# Antibody mutations at the surface of a *Paraglaciecola* DUF3019 protein

The target was a DUF3019 domain-containing protein from *Paraglaciecola*, possibly a single domain of it. The binder was an antibody Fv.

Target sequence: MFFKRQLIGMFLLFYGVSLSSNAQQELIGESSLLVQPNKCVALNQGRDCFAKIMVSWRQSTENDYCLFVKVVERPPLLIKCWDSVNQAQWEYEFQSAMDGHFILMEKSSDKVLASATIQVSWLYKANTRKRRWRLF

Starting design: VH: EVQLVESGGGLVQPGGSLRLSCAASGFDITDFQMHWVRQAPGKGLEWIGEIYPDSGKTNVHEKFKDRFTISVDKAKNSAYLQMNSLRAEDTAVYYCTRNHPSNHYNPGFSVWGQGTLVTVSS VL: DIQLTQSPSSLSASVGDRVTITCRASESISSDGINYLQWYQQKPGKAPKLLIYAASNLKSGVPSRFSGSGSGTDFTLTISSLQPEDFATYYCQQSYSGYTFGQGTKLEIK

Computed backbone of the complex, before any changes:
């Protein structure tokens, strides 16, 4: 003999799913620097490659930050600073025959916080011998 | 923290050799230029030379180029100064330094180690 | 090599004084609107500290009482109101052709 008891009157809590604080803490704690595109294709080897790059970065704290670009055998060159921010997006006009290594630094210290690279490549090999250089 | 730490200094006889090390932390040396600078006791600062760690290219002052060689080990994030045929006048504190990044070319040296003493004496 | 001569070689001053140190290059160290001159502070037993680069740019974290000026062959470091912690030796440096330092200026506080 089976008795089915349906008790209606139990307190049922329906909660919407909220994003966890752990997910937000992970995002806040991450340092990032992204350059898009991260590849630039020149027609010929040895010629400058031109690309409009979107630079995006995020840091956990509001501070003053500066972005540099490094090319082999050259010192890093300052291209942009931001004051009192913790993230930015900014368009940069990249022009180089060689890979660009982007470096985000804290303005008040010499600490490197993040880096990203744009790779320069070509479709066709250079078909001429090395030209005379000015050394300086 | 951004830091440079020199080591390898000490007492050496005239004509001897010594290798100084500069360990970098808080940055990748291939992103910068590295330099060596010395200071004799009670004297001013004297630039020895530089290296671009990304290629290994060096520029050493004419005064030292026959006796001193600058090198890097990228895997150890370290720079080195090899000193040969040492003389009494090479007695100094030796600093390694890193260039200051700027929108200006060659804006000097913003990161310094504490230095290591080399004494050349019989 | 480009020689740098600092003046004075030493001086004594009181807290609160305005102090001026000069650096003269043996040839112009300016090109294309860039002045290839730095100023460093060094305390006894310590490494030098970069104060000013490209003649007039104050490095981040350096007190605003420090300033630099000049172009060509003549450059000046100014401390607008001397503090007890400013007792040190000051060096200029050129970075136009190789690297050369001035002989230093020892600043003593009365």
């Amino acid at each position: 003999m089976f008795f089915k008891r349906q008790l209606i009157g139990m307190f049922l809590l329906f909660y919407g799913v909220s994003l966890s604080s752990n997910a937000q803490q992970e995002l806040i704690g991450e340092s990032s620097l992204l350059v898009q595109p991260n590849k630039c294709v020149a027609l010929n080897q040895g010629r400058d490659c031109f690309a409009k790059i979107m630079v995006s970065w995020r840091q956990s704290t509001e501070n003053d930050y500066c972005l540099f670009v490094k090319v082999v055998e050259r010192p890093p060159l300052l291209i942009k600073c931001w004051d009192s921010v913790n993230q930015a997006q900014w368009e940069y006009e990249f022009q180089s025959a060689m890979d660009g290594h982007f470096i985000l630094m804290e303005k008040s210290s010499d600490k490197v916080l993040a880096s990203a690279t744009i790779q320069v490549s070509w479709l066709y090999k250079a078909n001429t011998r090395k030209r005379r250089w000015r050394l300086f | 923290e951004v830091q440079l730490v020199e080591s390898g200094g000490g007492l050496v006889q005239p004509g001897g050799s010594l290798r100084l090390s500069c360990a970098a932390s808080g940055f990748d040396i291939t992103d910068f230029q590295m330099h060596w600078v010395r200071q004799a006791p009670g004297k001013g600062l004297e630039w020895i030379g530089e290296i671009y760690p990304d290629s290994g290219k060096t520029n050493v002052h004419e005064k030292f180029k026959d006796r001193f060689t600058i090198s890097v080990d990228k895997a150890k994030n370290s720079a080195y100064l090899q000193m040969n045929s040492l003389r009494a006048e090479d007695t100094a504190v030796y600093y390694c330094t890193r260039n200051h990044p700027s929108n200006h070319y060659n804006p000097g040296f913003s990161v310094w180690g504490q230095g290591t003493l080399v004494t050349v004496s019989s | 090599d480009i020689q740098l001569t600092q003046s004075p070689s030493s001086l004594s001053a009181s807290v609160g004084d305005r102090v001026t140190i000069t650096c003269r290059a043996s040839e112009s160290i300016s090109s294309d609107g860039i002045n290839y001159l730095q100023w460093y502070q060094q305390k006894p037993g310590k490494a030098p500290k970069l104060l000013i680069y490209a003649a007039s740019n104050l490095k981040s974290g350096v007190p605003s009482r420090f300033s630099g000026s000049g172009s060509g062959t003549d450059f000046t470091l100014t401390i607008s109101s001397l503090q007890p912690e400013d007792f040190a030796t000051y060096y200029c440096q050129q970075s136009y052709s190789g690297y050369t330092f001035g002989q230093g200026t020892k600043l003593e506080i009365k």

The site comprised strands bearing Phe68, Lys70, Leu78, Ile103 and Met105, and loops spanning Val71 to Pro76 and Lys107 to Val112. Antibody residues are labelled heavy or light and numbered sequentially along each chain; unlabelled residues belong to the target. All structures and changes in binding were predicted, and none was measured. Each mutant was made from, and compared with, the best design so far, called the working design.

## Heavy CDR1 and CDR2

Heavy Y52F was predicted to be harmless, but offered no gain and was not kept. Phenylalanine lay against Glu73 and Arg74 as tyrosine had, suggesting that the hydroxyl contributed little.

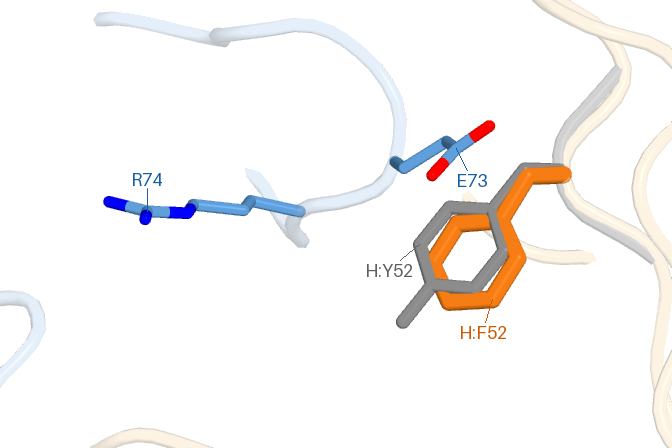
Heavy Y52F beside Glu73 and Arg74, with the old binder laid onto the new pose (old side chain gray, new orange, target residues blue). Here and below, any dashes link polar atoms that lie close in one sampled model; the text follows the consensus of the predictions, so the two can differ.

Heavy D31Y + Y105D improved the modelled interface and became the working design. Heavy Asp31 had hydrogen-bonded to His101 and touched Ile103; tyrosine kept the Ile103 contact and bonded to Ser115 instead. Neither residue at heavy position 105 made a steady contact, and the salt bridge from heavy Arg98 to Asp110 was lost. The gain could not be assigned to either mutation alone.

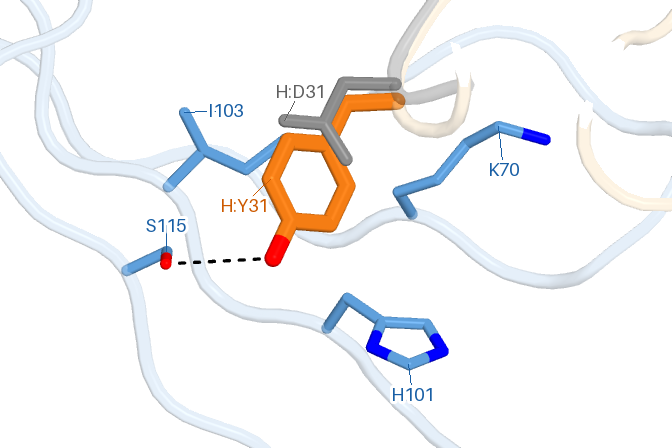
Heavy D31Y with Lys70, His101, Ile103 and Ser115.

With heavy F32Y, predicted affinity decreased. Phenylalanine had rested against Pro76, Met105 and Val112, whereas tyrosine retained only Pro76. Heavy Arg98 regained its salt bridge to Asp110, but light Lys59 lost its own, and heavy Val2 left Lys111. The hydroxyl probably suited this nonpolar patch poorly.

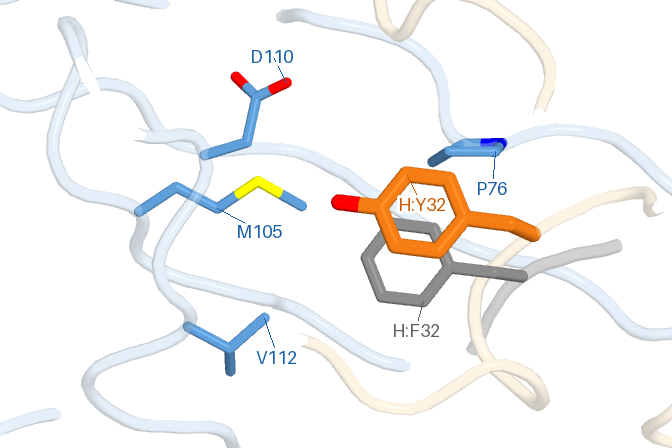
Heavy F32Y with Pro76, Met105, Asp110 and Val112.

The modelled interface deteriorated with heavy F27H + K57R. Histidine preserved the contact of heavy Phe27 with Val112, while arginine added a salt bridge to Glu73, which heavy Lys57 had only touched. These contacts did not explain the decline, although a more polar ring beside valine may have been unfavorable.

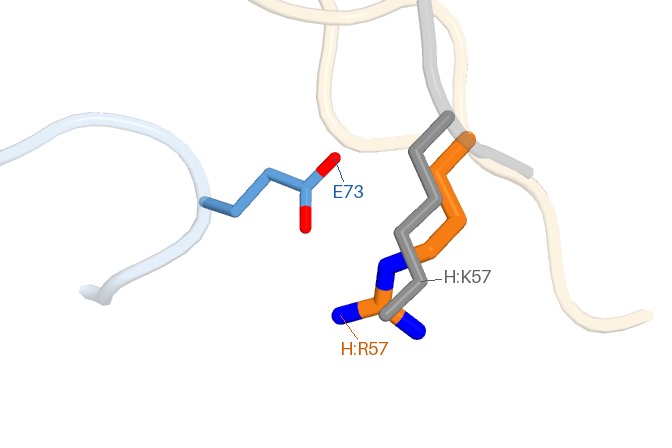
Heavy K57R beside Glu73.

## Heavy CDR3 and the loop around Glu73

Heavy H100I was predicted to be helpful and was carried forward. Histidine had only grazed Asp110, and isoleucine made no steady target contact, so the effect was probably indirect, perhaps through the shape of CDR3. Heavy Arg98 recovered its salt bridge to Asp110, heavy Tyr31 reached Phe68, and heavy Ser102 gained a backbone hydrogen bond with Pro76, although heavy Phe32 lost contact with that proline.

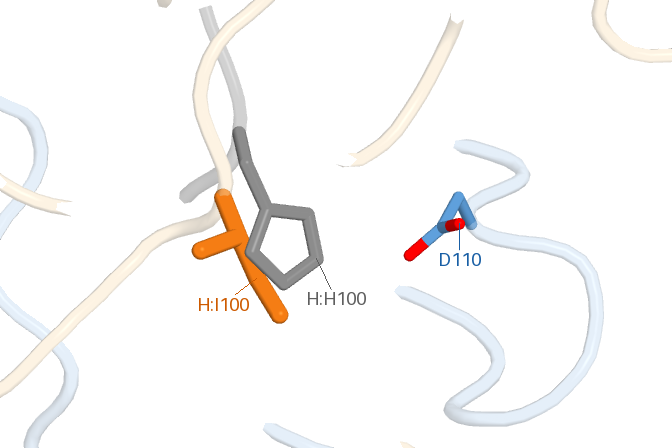
Heavy H100I near Asp110.

Predicted affinity decreased for heavy Q33N + K57R. Heavy Gln33 had sat against Pro75, but the shorter asparagine merely brushed it and nearby residues. Heavy Arg57 again formed a salt bridge with Glu73, while heavy Arg98 lost its bridge to Asp110 and heavy Tyr31 left Phe68. In neither mutant containing K57R was the added charge pair enough to give a net gain.

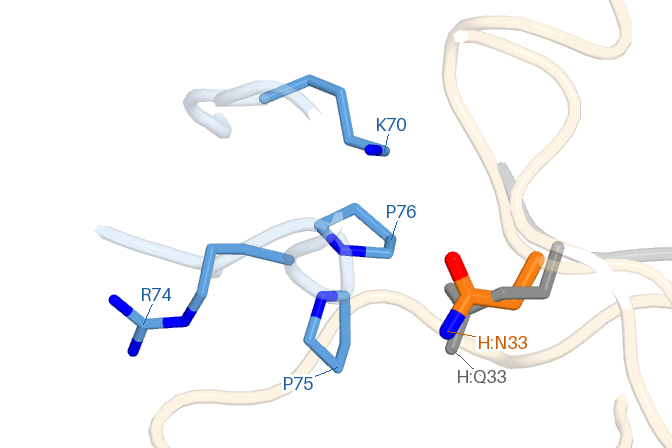
Heavy Q33N with Lys70, Arg74, Pro75 and Pro76.

Heavy S55P + S102T was predicted to be very harmful. Proline, which cannot donate a hydrogen bond, touched Glu73 without the bond that serine had made. Neighboring heavy Asp54 lost both its salt bridge to Lys70 and its bond to the Glu73 backbone. Threonine kept the backbone pairing of heavy Ser102 with Leu78, but not with Pro76. Either mutation could have distorted its loop.

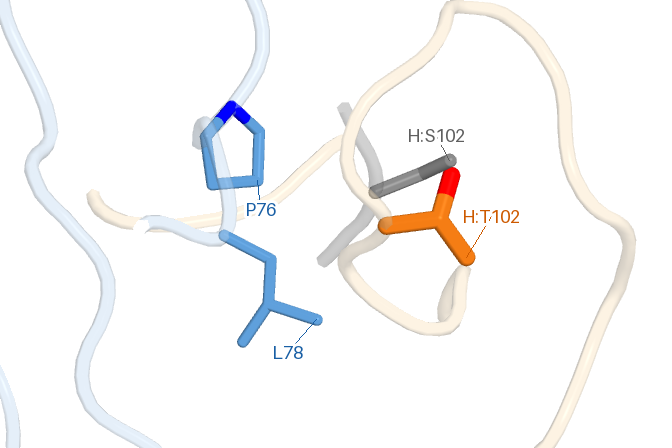
Heavy S102T beside Pro76 and Leu78.

Heavy Y52I + light S60F caused a large decrease in predicted affinity. Heavy Tyr52 had covered Glu73, Arg74 and Pro75, whereas isoleucine reached only Glu73. Heavy Ser55 lost its hydrogen bond to that glutamate, heavy Lys57 lost contact with it, and the heavy Arg98 salt bridge disappeared. Light Phe60 touched Lys107 and Ser108 as serine had. A loosened hold on the Glu73 loop was plausible, but the light-chain mutation may also have contributed.

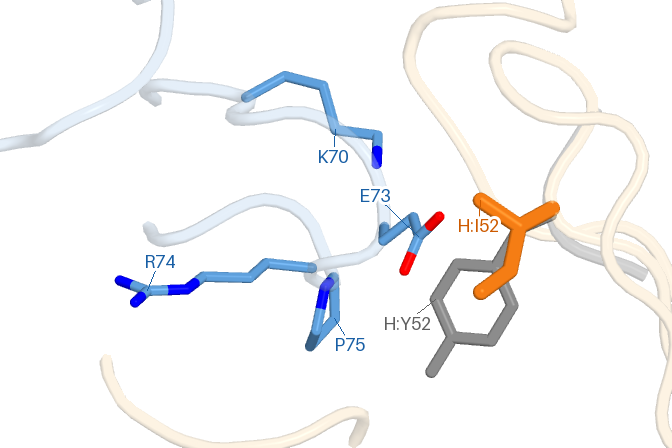
Heavy Y52I with Lys70, Glu73, Arg74 and Pro75.

## The face around Phe68 and Pro76

The modelled interface deteriorated sharply with heavy F32V + Y52A. Heavy Phe32 had contacted Phe68 and Val112, and heavy Tyr52 the stretch from Glu73 to Pro75. The mutant could not be placed reliably on the target, so its contacts were unknown. Replacing both rings with small side chains may have removed too much contact surface.

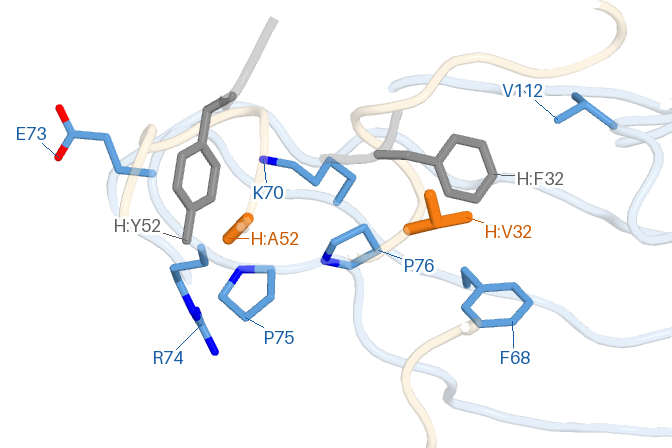
Heavy F32V + Y52A with Phe68, Lys70, Glu73 to Pro76 and Val112.

Heavy Y31L + D105Y was predicted to be harmful. Heavy Tyr31 had touched Phe68, Ile103 and Val112 and bonded to Ser115; leucine retained only Ile103. Heavy Asp105 had scarcely reached Pro75, while the restored tyrosine rested against it and hydrogen-bonded to Arg74. Heavy Ser102 lost its backbone bond with Pro76. Lost contacts may have outweighed the new ones, or aspartate may simply have been better suited near the positive Arg74.

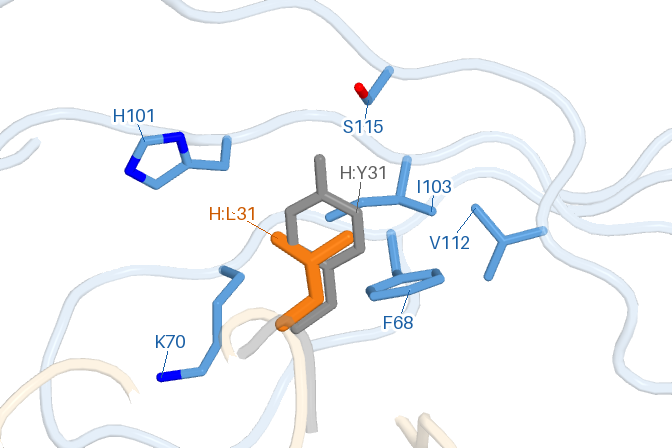
Heavy Y31L with Phe68, Lys70, His101, Ile103, Val112 and Ser115.

For heavy F32Y + P101M, predicted affinity decreased steeply. Tyrosine again made poorer contacts than heavy Phe32, giving up Phe68 and Val112. Methionine met Phe68, Pro76 and Met105 as proline had, but heavy Asn99 and heavy Ser102 lost their interactions with Pro76. Proline's rigidity may have helped organize CDR3, though F32Y had already been unfavorable alone.

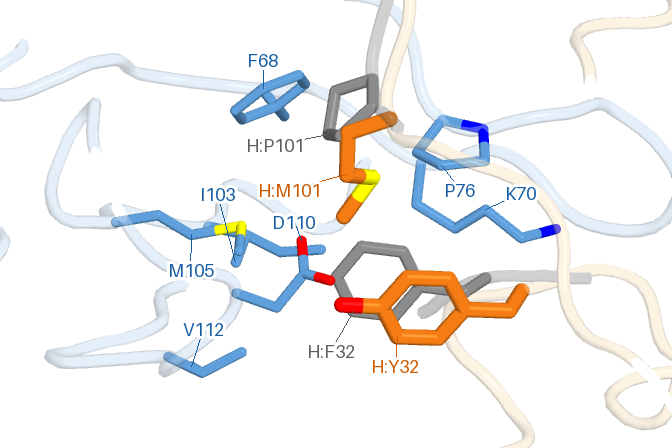
Heavy F32Y + P101M with Phe68, Lys70, Pro76, Ile103, Met105, Asp110 and Val112.

With heavy Y31V + Y52K, predicted affinity increased, and this mutant became the working design. Valine gave up the contacts of heavy Tyr31 and only skimmed the target. Lysine lost the Arg74 and Pro75 contacts of heavy Tyr52, but lay along Glu73 and hydrogen-bonded to its backbone. Heavy Phe32 shifted from Phe68 to Pro76, heavy Ile100 reached Ser108, and heavy Val2 reached Asp110. A long, positive side chain plausibly suited the acidic Glu73, but the mutations were not tested separately.

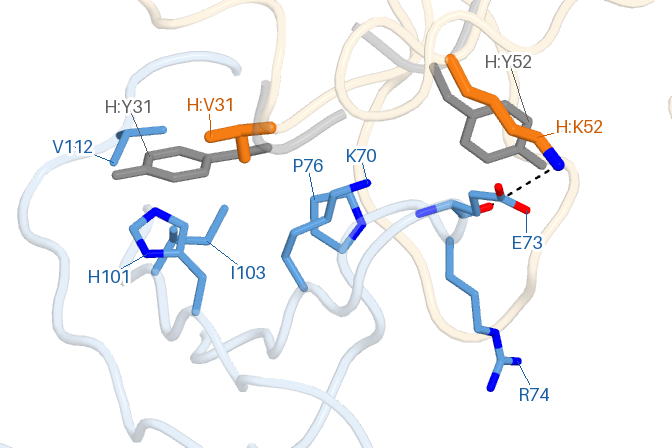
Heavy Y31V + Y52K with Lys70, Glu73, Arg74, Pro76, His101, Ile103 and Val112.

## Asp110 and the adjoining strands

Heavy R98Y + V111H was predicted to be severely harmful. Heavy Arg98 had held Asp110 through a salt bridge and a hydrogen bond to its backbone, with heavy Val111 alongside. No dependable binding arrangement emerged for the mutant. Loss of the positive charge or crowding by the new rings could have been responsible.

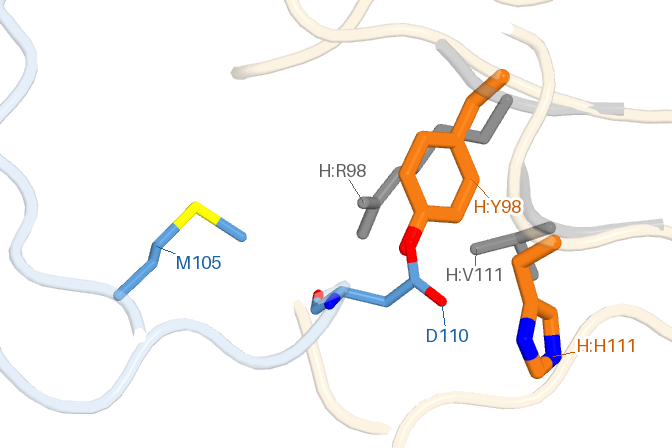
Heavy R98Y + V111H with Met105 and Asp110, the mutant laid onto the earlier design's pose.

With heavy F32I + P101E, the modelled interface deteriorated greatly. Heavy Phe32 had contacted Pro76 and Val112, and heavy Pro101 had nestled among Phe68, Pro76 and Met105. The mutant's position on the target was too uncertain to assign contacts. Burying glutamate among nonpolar residues would be costly, and removing the aromatic ring may have added to the loss.

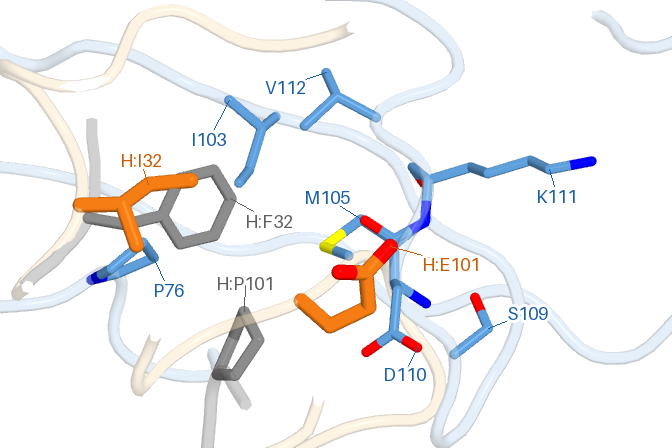
Heavy F32I + P101E with Pro76, Ile103, Met105 and Ser109 to Val112, the mutant laid onto the earlier design's pose.

## The complete interface

The best design differed from the start by heavy D31V + Y52K + H100I + Y105D. Its predicted affinity was far higher, and its interface was modelled with confidence. Heavy Asp105, initially without a steady partner, formed a salt bridge with Arg74 in this model.

Final design: VH: EVQLVESGGGLVQPGGSLRLSCAASGFDITVFQMHWVRQAPGKGLEWIGEIKPDSGKTNVHEKFKDRFTISVDKAKNSAYLQMNSLRAEDTAVYYCTRNIPSNHDNPGFSVWGQGTLVTVSS VL: DIQLTQSPSSLSASVGDRVTITCRASESISSDGINYLQWYQQKPGKAPKLLIYAASNLKSGVPSRFSGSGSGTDFTLTISSLQPEDFATYYCQQSYSGYTFGQGTKLEIK

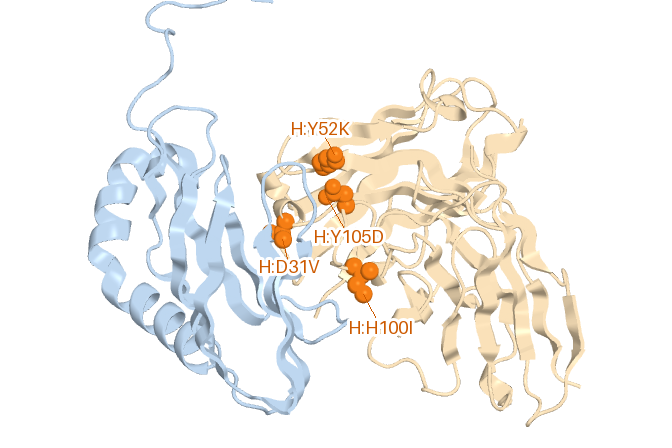
The whole final complex, with the target pale blue, the binder pale orange and side chains that differ from the start as orange spheres.

The predictions favored a nonpolar center flanked by complementary charges. Heavy Phe32 and heavy Pro101 covered the patch formed by Phe68, Pro76, Met105 and Val112, while heavy Ser102 paired with the Leu78 backbone. On one flank, heavy Lys52 and heavy Ser55 hydrogen-bonded to Glu73, heavy Gln33 met Pro75, and heavy Asp54 and heavy Asp105 paired with Lys70 and Arg74, respectively. On the other, Asp110 drew the positive heavy Arg98 and light Lys59, and light CDR2 bonded to Ser108. Isoleucine was favored over histidine at heavy position 100, whereas heavy position 31 did not require a large side chain.

The predictions argued against tyrosine at heavy position 32. On the weaker evidence of paired mutations, they also disfavored smaller side chains there, replacement of heavy Pro101 or heavy Arg98, alanine or isoleucine at heavy position 52, proline at heavy position 55, and arginine at heavy position 57, despite its added salt bridge.